Engineer: The target is a HIT domain-containing protein from Planctomycetota: MKDCVFCKIAQGKLPATKLLEDKNAISFLDINPVNHGHVLVMPREHYETIMDVPGKEFGKVMEMVPSLAKAVAEVTKADGLNIFQTNKPCAGQTVPHVHFHIIPRHKDDGFHFGWRQGRYNEGEIDRMQWGILKALG

The starting minibinder is: GNSMRKEDVPKKFQDLYDEFEEFMEKNPDEDLYDQAVEHFSWINYYFERGKITEEQGKELYKEIFESTKEEWKKNQ

The predicted pose of the binder on its target:
């Protein structure tokens, strides 16, 4: 969806509770936070998934993240912090505009983050490595 | 997703929300539904705080619904 709500925020057509911003990126508070202090950081340009973002522009967006993360952790007295980004609905993406979450975490805060442990059978990990390296060229 | 109920939608937008719900009931797509509802939640938030006008909110609701219908048609 081009012209999504995050595009409108970047264009000034919809308000946001903004933090850092420059010509490449904008950051603001999530209105439905996991915990108070949950920040979104995104490119101003509309890219639906991380695979669409030029590497140089990705780097410029990520320059904001460490200082935002430090400020969030300090203000919220977080016990930990998650930084993650999702791509496509199956991974939890609901706004089709690349955005990074900075989420302060507290002991027993009720947010579930984890994964099941899979395993490789004989030869499978080597074939996976080969496949990925071949796709990279 | 069940993140937003009709009673959580501002009264000014409930007729538009009802049209959206009716369309999605007849044309199910969980991913598109969740996407549209997320967009509506951002609009509702700023409308309730006086940051956008009723007219602006209604226009955004209509735009989101039209985009959802367009995306649904592409997925057929």
């Amino acid at each position: 969806m081009k012209d999504c709500v995050f595009c409108k925020i970047a264009q000034g057509k919809l308000p946001a509770t903004k933090l850092l911003e420059d010509k490449n990126a904008i950051s603001f508070l999530d209105i439905n936070p996991v915990n108070h202090g949950h920040v979104l950081v995104m490119p101003r340009e509309h890219y639906e998934t991380i695979m669409d973002v030029p590497g140089k522009e990705f780097g410029k967006v990520m320059e904001m993240v460490p200082s935002l993360a430090k400020a969030v952790a300090e203000v919220t007295k977080a016990d930990g912090l998650n930084i993650f980004q999702t791509n496509k609905p199956c991974a939890g993406q609901t706004v089709p505009h690349v955005h990074f979450h900075i989420i302060p975490r507290h002991k027993d805060d009720g947010f579930h983050f984890g994964w099941r442990q899979g395993r490789y059978n004989e030869g499978e990990i080597d074939r996976m490595q080969w496949g990925i390296l071949k796709a990279l060229g | 997703g069940n993140s937003m109920r009709k009673e959580d939608v501002p009264k000014k937008f409930q007729d538009l929300y009802d049209e959206f719900e009716e369309f999605m009931e007849k044309n199910p797509d969980e991913d598109l539904y969740d996407q549209a509802v997320e967009h509506f939640s951002w609009i509702n938030y700023y409308f309730e705080r006086g940051k956008i006008t009723e007219e602006q909110g209604k226009e955004l609701y209509k735009e989101i619904f039209e985009s959802t219908k367009e995306e649904w048609k592409k997925n057929q």

Where do they meet?

Analyst: Binder helix 2 lays W42 against a largely hydrophobic patch of target V5, F6, I9, F28, D30, I31 and L40. To one side, binder positions 31 to 39 reach target P89, T94 to P96 and the N-terminus. To the other, binder Y46, K51 and I52 gather around target P15. Binder helix 3 meets target M1 and K8. Every structure and binding effect here is computed, not measured.

Engineer: Would Q to D at binder position 35 be worth keeping?

Analyst: Not especially; predicted binding barely changes. The shorter, acidic side chain trades target P96 for M1 as the binder shifts, and gains near the target's N-terminus may offset losses at P89, T94 and V95. Q35 stays.

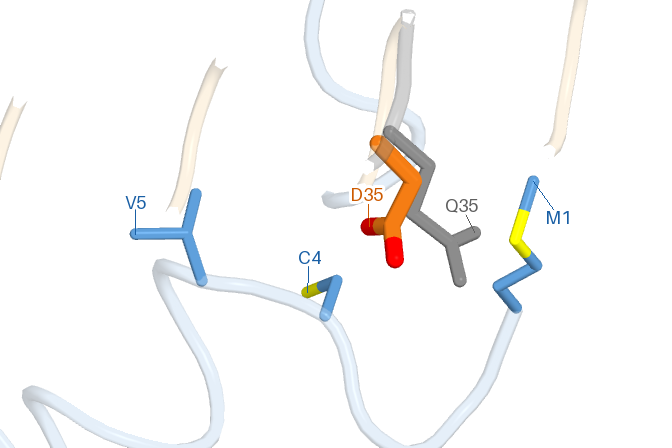
Q to D at position 35, old side chain gray and new orange, with target M1, C4 and V5 in blue. Only one of the repeated predictions is pictured each time, with dashes for its possible hydrogen bonds; a bond that most other predictions lack is treated as absent in the text.

Engineer: True or false: L to F at position 60, E to M at 63 and S to A at 67 would favor binding.

Analyst: False; predicted binding falls sharply, with no reliable placement of the mutant. Binder L60 and E63 meet target K8 in the parent sequence, and S67 meets target M1. Losing E63's salt bridge may contribute, but the mutations are not separated.

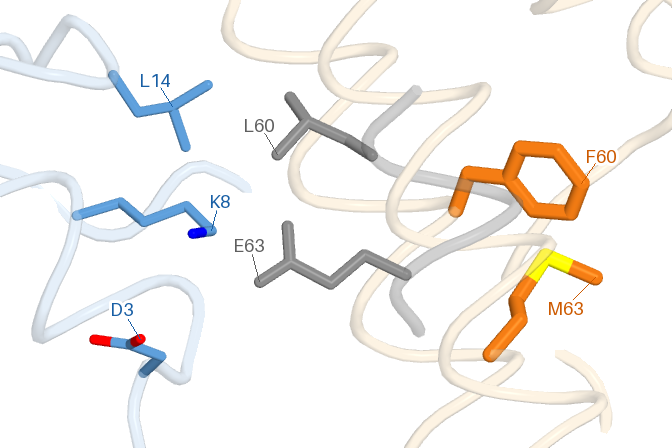
L to F at position 60 and E to M at 63, overlaid on the earlier pose near target D3, K8 and L14.

Engineer: Imagine W to L at position 42, K to L at 51 and E to Y at 63. How would affinity compare?

Analyst: Far lower, by prediction, and the pose is uncertain. Leucine probably cannot cover tryptophan's broad patch, though the partners of target P15 and K8 change too.

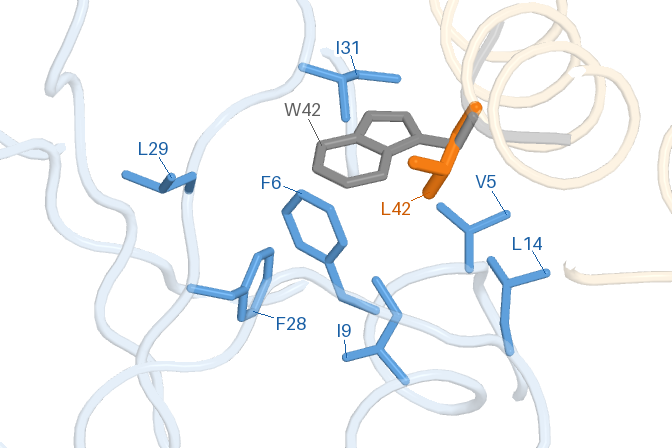
W to L at position 42, overlaid on the earlier pose near target V5, F6, I9 and F28.

Engineer: Does H to V at position 39 improve or spoil binding?

Analyst: It is predicted to spoil it badly. Histidine rests against target M1, C4, V5 and V95, while the mutant has no dependable pose. Short, branched valine may lack the reach, and it cannot make side-chain hydrogen bonds.

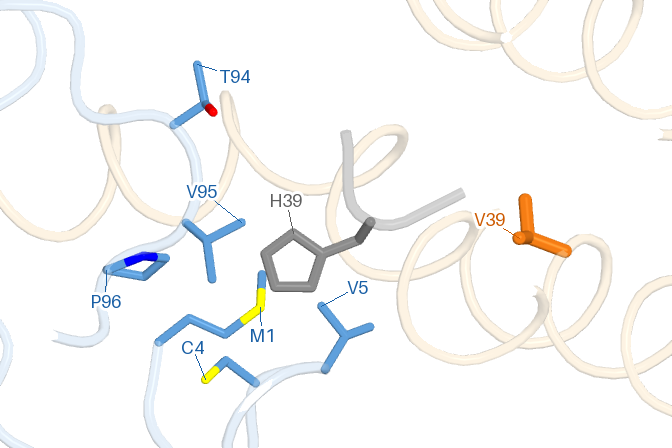
H to V at position 39, overlaid on the earlier pose near target M1, C4, V5 and V95.

Engineer: Is H to Q at position 39 worth adopting?

Analyst: Yes, predicted binding improves. Glutamine still touches target C4 and V5 and adds a hydrogen bond to the V5 backbone, which its length may suit. Binder Y46 also gains a hydrogen bond to target T17. This becomes the parent sequence.

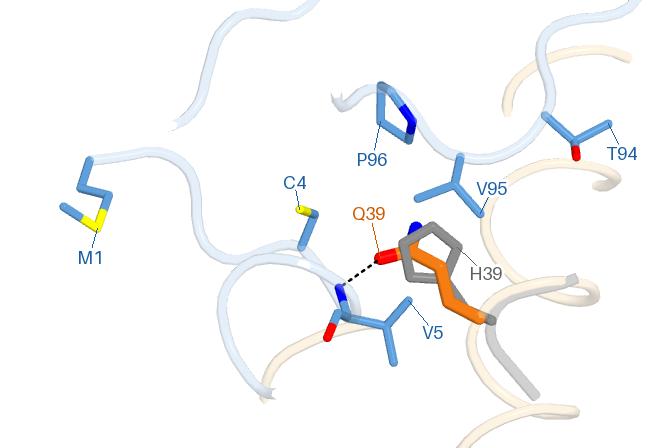
H to Q at position 39, with target C4 and V5.

Engineer: True or false: Q to V at position 39, Y to L at 46 and E to R at 63 would help.

Analyst: False; modelled binding is much weaker, with no trustworthy pose. The new side chains cannot hydrogen-bond to target V5 or T17, and arginine may repel target K8. Valine's poor showing alone makes it a suspect.

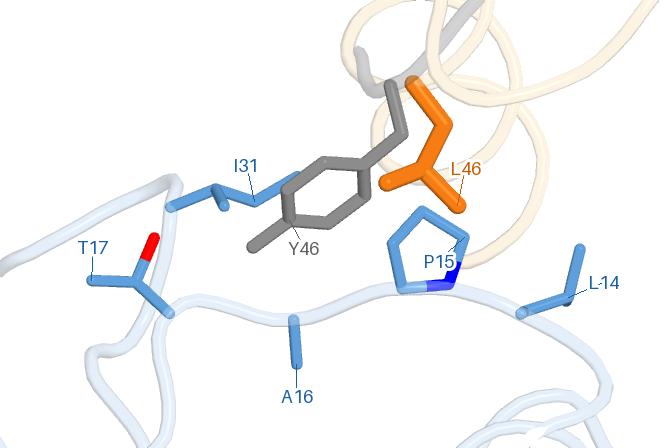
Y to L at position 46, with target P15, A16, T17 and I31.

Engineer: With only S to A at position 41, how would affinity compare?

Analyst: Expected affinity is comparable. Serine grazes target I31 and N32, and alanine only I31, so the hydroxyl seems to offer little. The parent sequence stands.

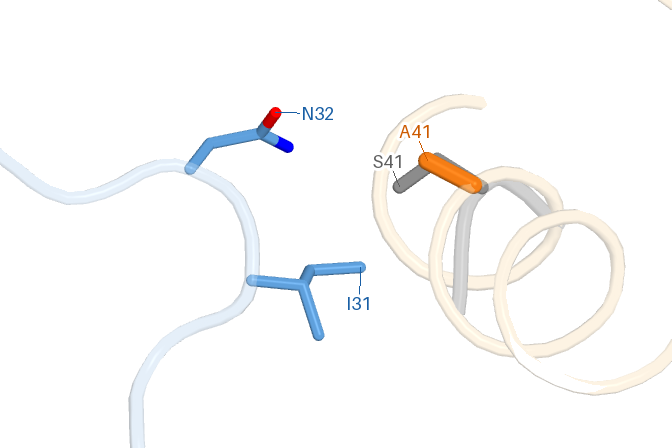
S to A at position 41, with target I31 and N32.

Engineer: Does I to E at position 64 help or hurt?

Analyst: It hurts predicted binding. Isoleucine lies against target C4, whereas glutamate merely brushes target M1. A carboxylate probably replaces that nonpolar contact poorly, especially near the target's acidic D3.

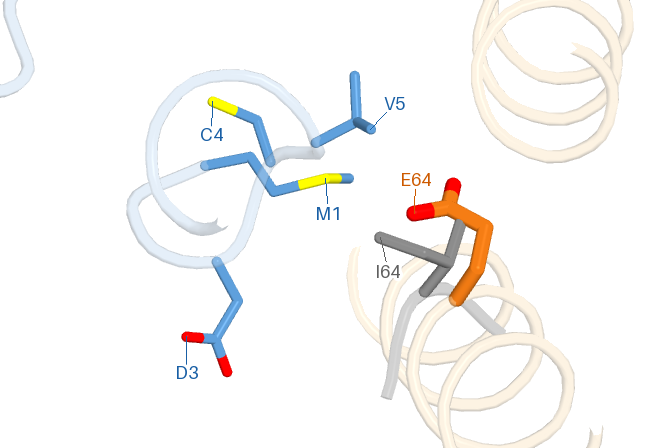
I to E at position 64, with target M1, D3 and C4.

Engineer: Would Y to F at position 46 be worth keeping?

Analyst: Not especially; computed binding hardly moves, so Y46 stays. Phenylalanine loses the hydrogen bonds to target T17 but keeps P15, A16 and I31 and adds L14. The ring appears to matter more than the hydroxyl.

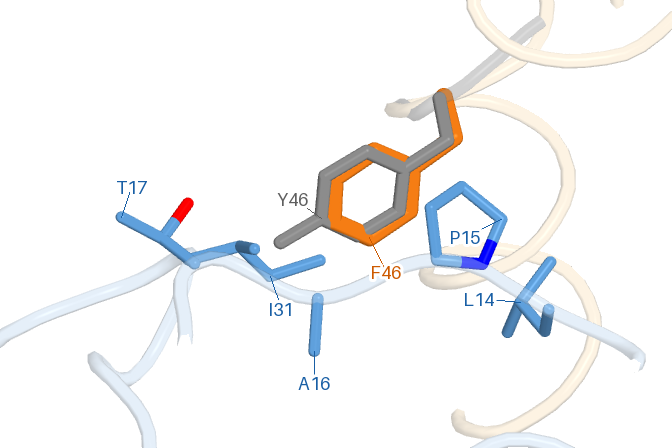
Y to F at position 46, with target L14 to T17 and I31.

Engineer: True or false: S to Y at position 3, S to K at 41 and I to L at 52 would favor binding.

Analyst: True, as predicted, and all three enter the parent sequence. Their own contacts do not explain it: binder Y3 has no lasting partner, K41 skims target I31 and N32, and L52 meets target L14 and P15 just as isoleucine does. Elsewhere, the binder gains packing against target V95 and P15 and loses it against C4.

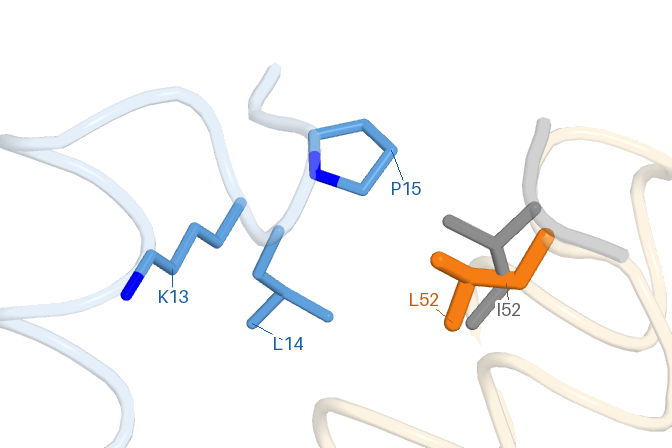
I to L at position 52, with target K13, L14 and P15.

Engineer: Imagine D to Y at position 31, Q to N at 39 and Y to F at 46. What happens to affinity?

Analyst: It is predicted to be far lower. Binder Y31 keeps target P89, and N39 keeps the backbone bond to target V5, so that bond is no guarantee. The salt bridge to target K8 disappears, along with the T17 bonds. Since F46 alone is tolerated, suspicion falls on the bulkier Y31 or the shorter N39.

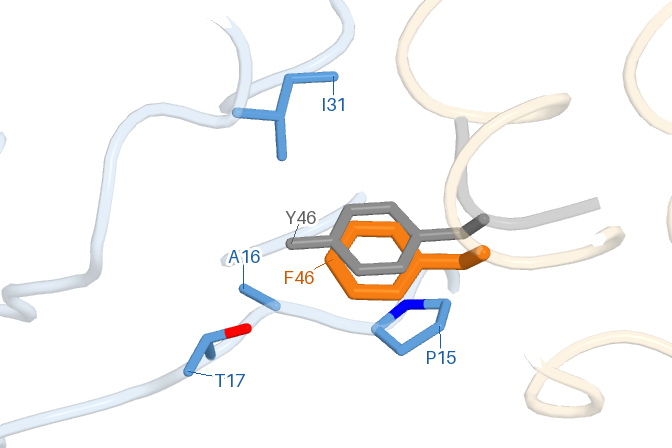
Y to F at position 46, with target P15, A16, T17 and I31.

Engineer: Do Q to Y at position 39, Y to D at 46 and L to Y at 52 improve or spoil binding?

Analyst: They spoil predicted binding severely. Binder Y39 touches target C4, V5 and K8 without the backbone bond, D46 retains only target P15, and Y52 scarcely reaches that proline. Losses on both sides of binder W42 probably add up.

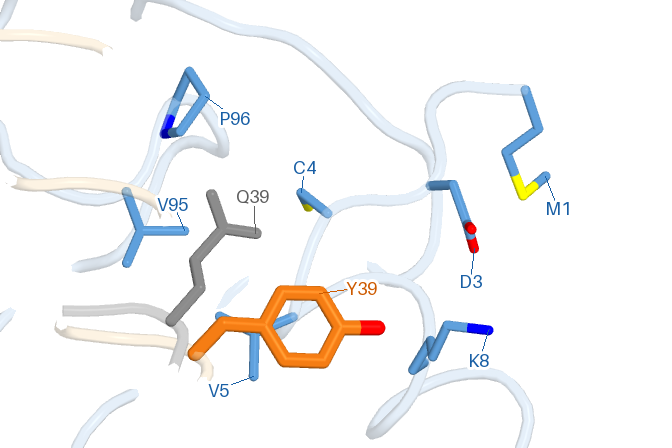
Q to Y at position 39, with target C4, V5 and K8.

Engineer: Are D to S at position 34, Q to E at 35 and E to Q at 38 worth adopting?

Analyst: No, predicted binding declines steeply. Binder positions 34 and 38 lose touch with target T94, while target V95 and P96 stay in contact. Such small changes hardly explain the drop; the rearranged charges may matter.

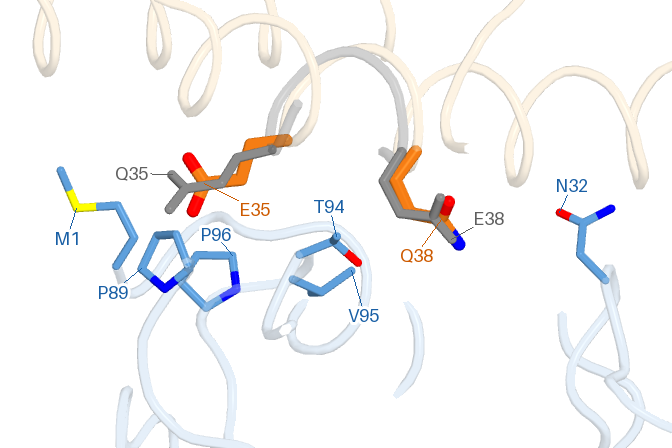
Q to E at position 35 and E to Q at 38, with target T94, V95 and P96.

Engineer: True or false: K to S at position 41, Y to F at 46 and L to D at 60 would help.

Analyst: False; they are expected to weaken binding. Binder D60 gains a salt bridge to target K8, but E63 stops packing against that lysine and F46 gives up the bonds to target T17. The new charge pair evidently does not compensate for the combined changes.

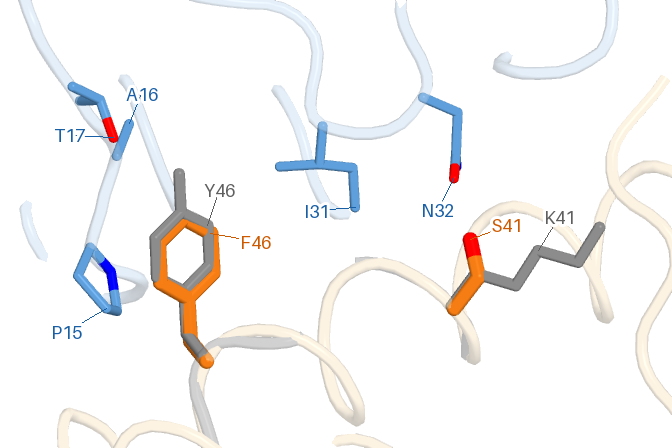
Y to F at position 46 and K to S at 41, with target P15, T17, I31 and N32.

Engineer: How would affinity compare with Q to M at position 35, K to A at 51 and E to S at 71?

Analyst: Modelled affinity is lower. Methionine adds target P89 and T94 to P96, A51 keeps target P15, and S71 still grazes target M1. However, binder E38 and E63 lose packing against target V95 and K8, respectively, which may outweigh the gain.

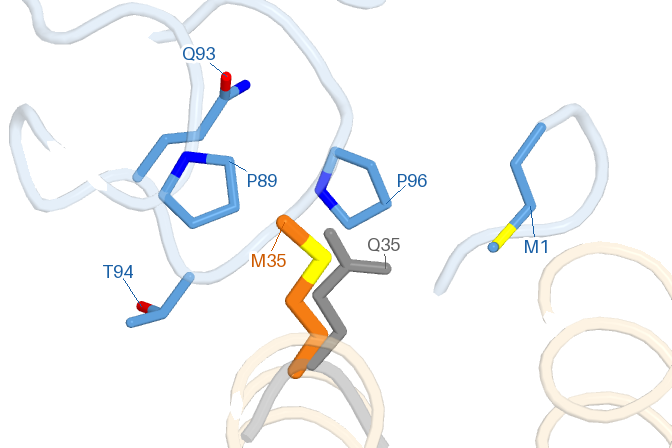
Q to M at position 35, with target P89, T94 and P96.

Engineer: Do K to E at position 51, Y to W at 61 and E to D at 63 help or hurt?

Analyst: They help predicted binding and join the parent sequence. Binder D63 keeps the salt bridge to target K8 without lying close to target D3, plausibly easing repulsion. Binder E51 still meets target P15 and W61 has no stable target contact, but no single mutation can take the credit.

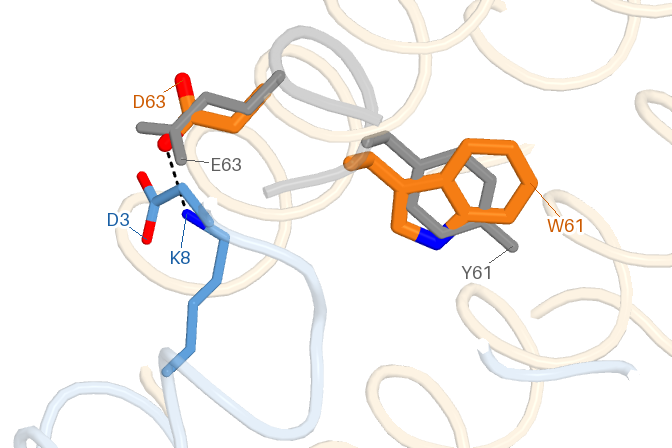
E to D at position 63 and Y to W at 61, with target D3 and K8.

Engineer: Would Q to F at position 39, D to I at 63 and I to V at 64 be worth keeping?

Analyst: No, predicted binding is far worse, and no convincing pose emerges. The mutant lacks the amide that bonds to target V5 and the acid that pairs with target K8. Those losses probably matter more than trimming the lightly engaged binder I64.

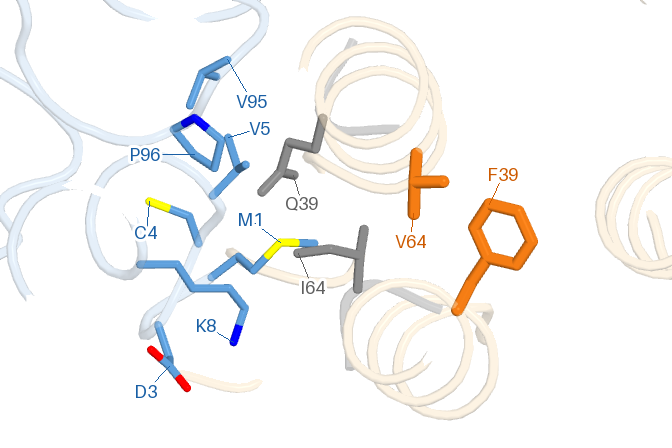
Q to F at position 39 and I to V at 64, overlaid on the earlier pose near target C4, V5 and K8.

Engineer: Which design is best overall?

Analyst: The one carrying Y3, Q39, K41, E51, L52, W61 and D63, predicted to bind far better than the start: GNYMRKEDVPKKFQDLYDEFEEFMEKNPDEDLYDQAVEQFKWINYYFERGELTEEQGKELWKDIFESTKEEWKKNQ

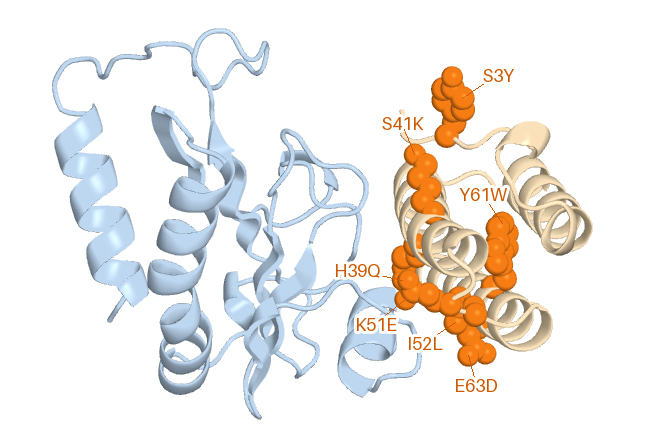
The final complex, target pale blue and binder pale orange, with mutated side chains as orange spheres.

Engineer: What does this target want from a binder?

Analyst: The predictions favor an aromatic center with polar partners beside it. Binder W42 covers the hydrophobic patch, Y45 meets target I31, and a tyrosine or phenylalanine at 46 joins an aliphatic residue at 52 around target P15. Glutamine at 39, bonded to the target V5 backbone, is the one gain shown in isolation. The best design also keeps Q35 and E38 by target T94, and sets L60 and a short acid at 63 against target K8.

The predictions argue against valine at 39 and glutamate at 64. On the weaker evidence of combined mutations, they also discourage asparagine or aromatics at 39, removing the rings at 42 or 46, rearranging the charges from 34 to 38, and giving up the acid at 63.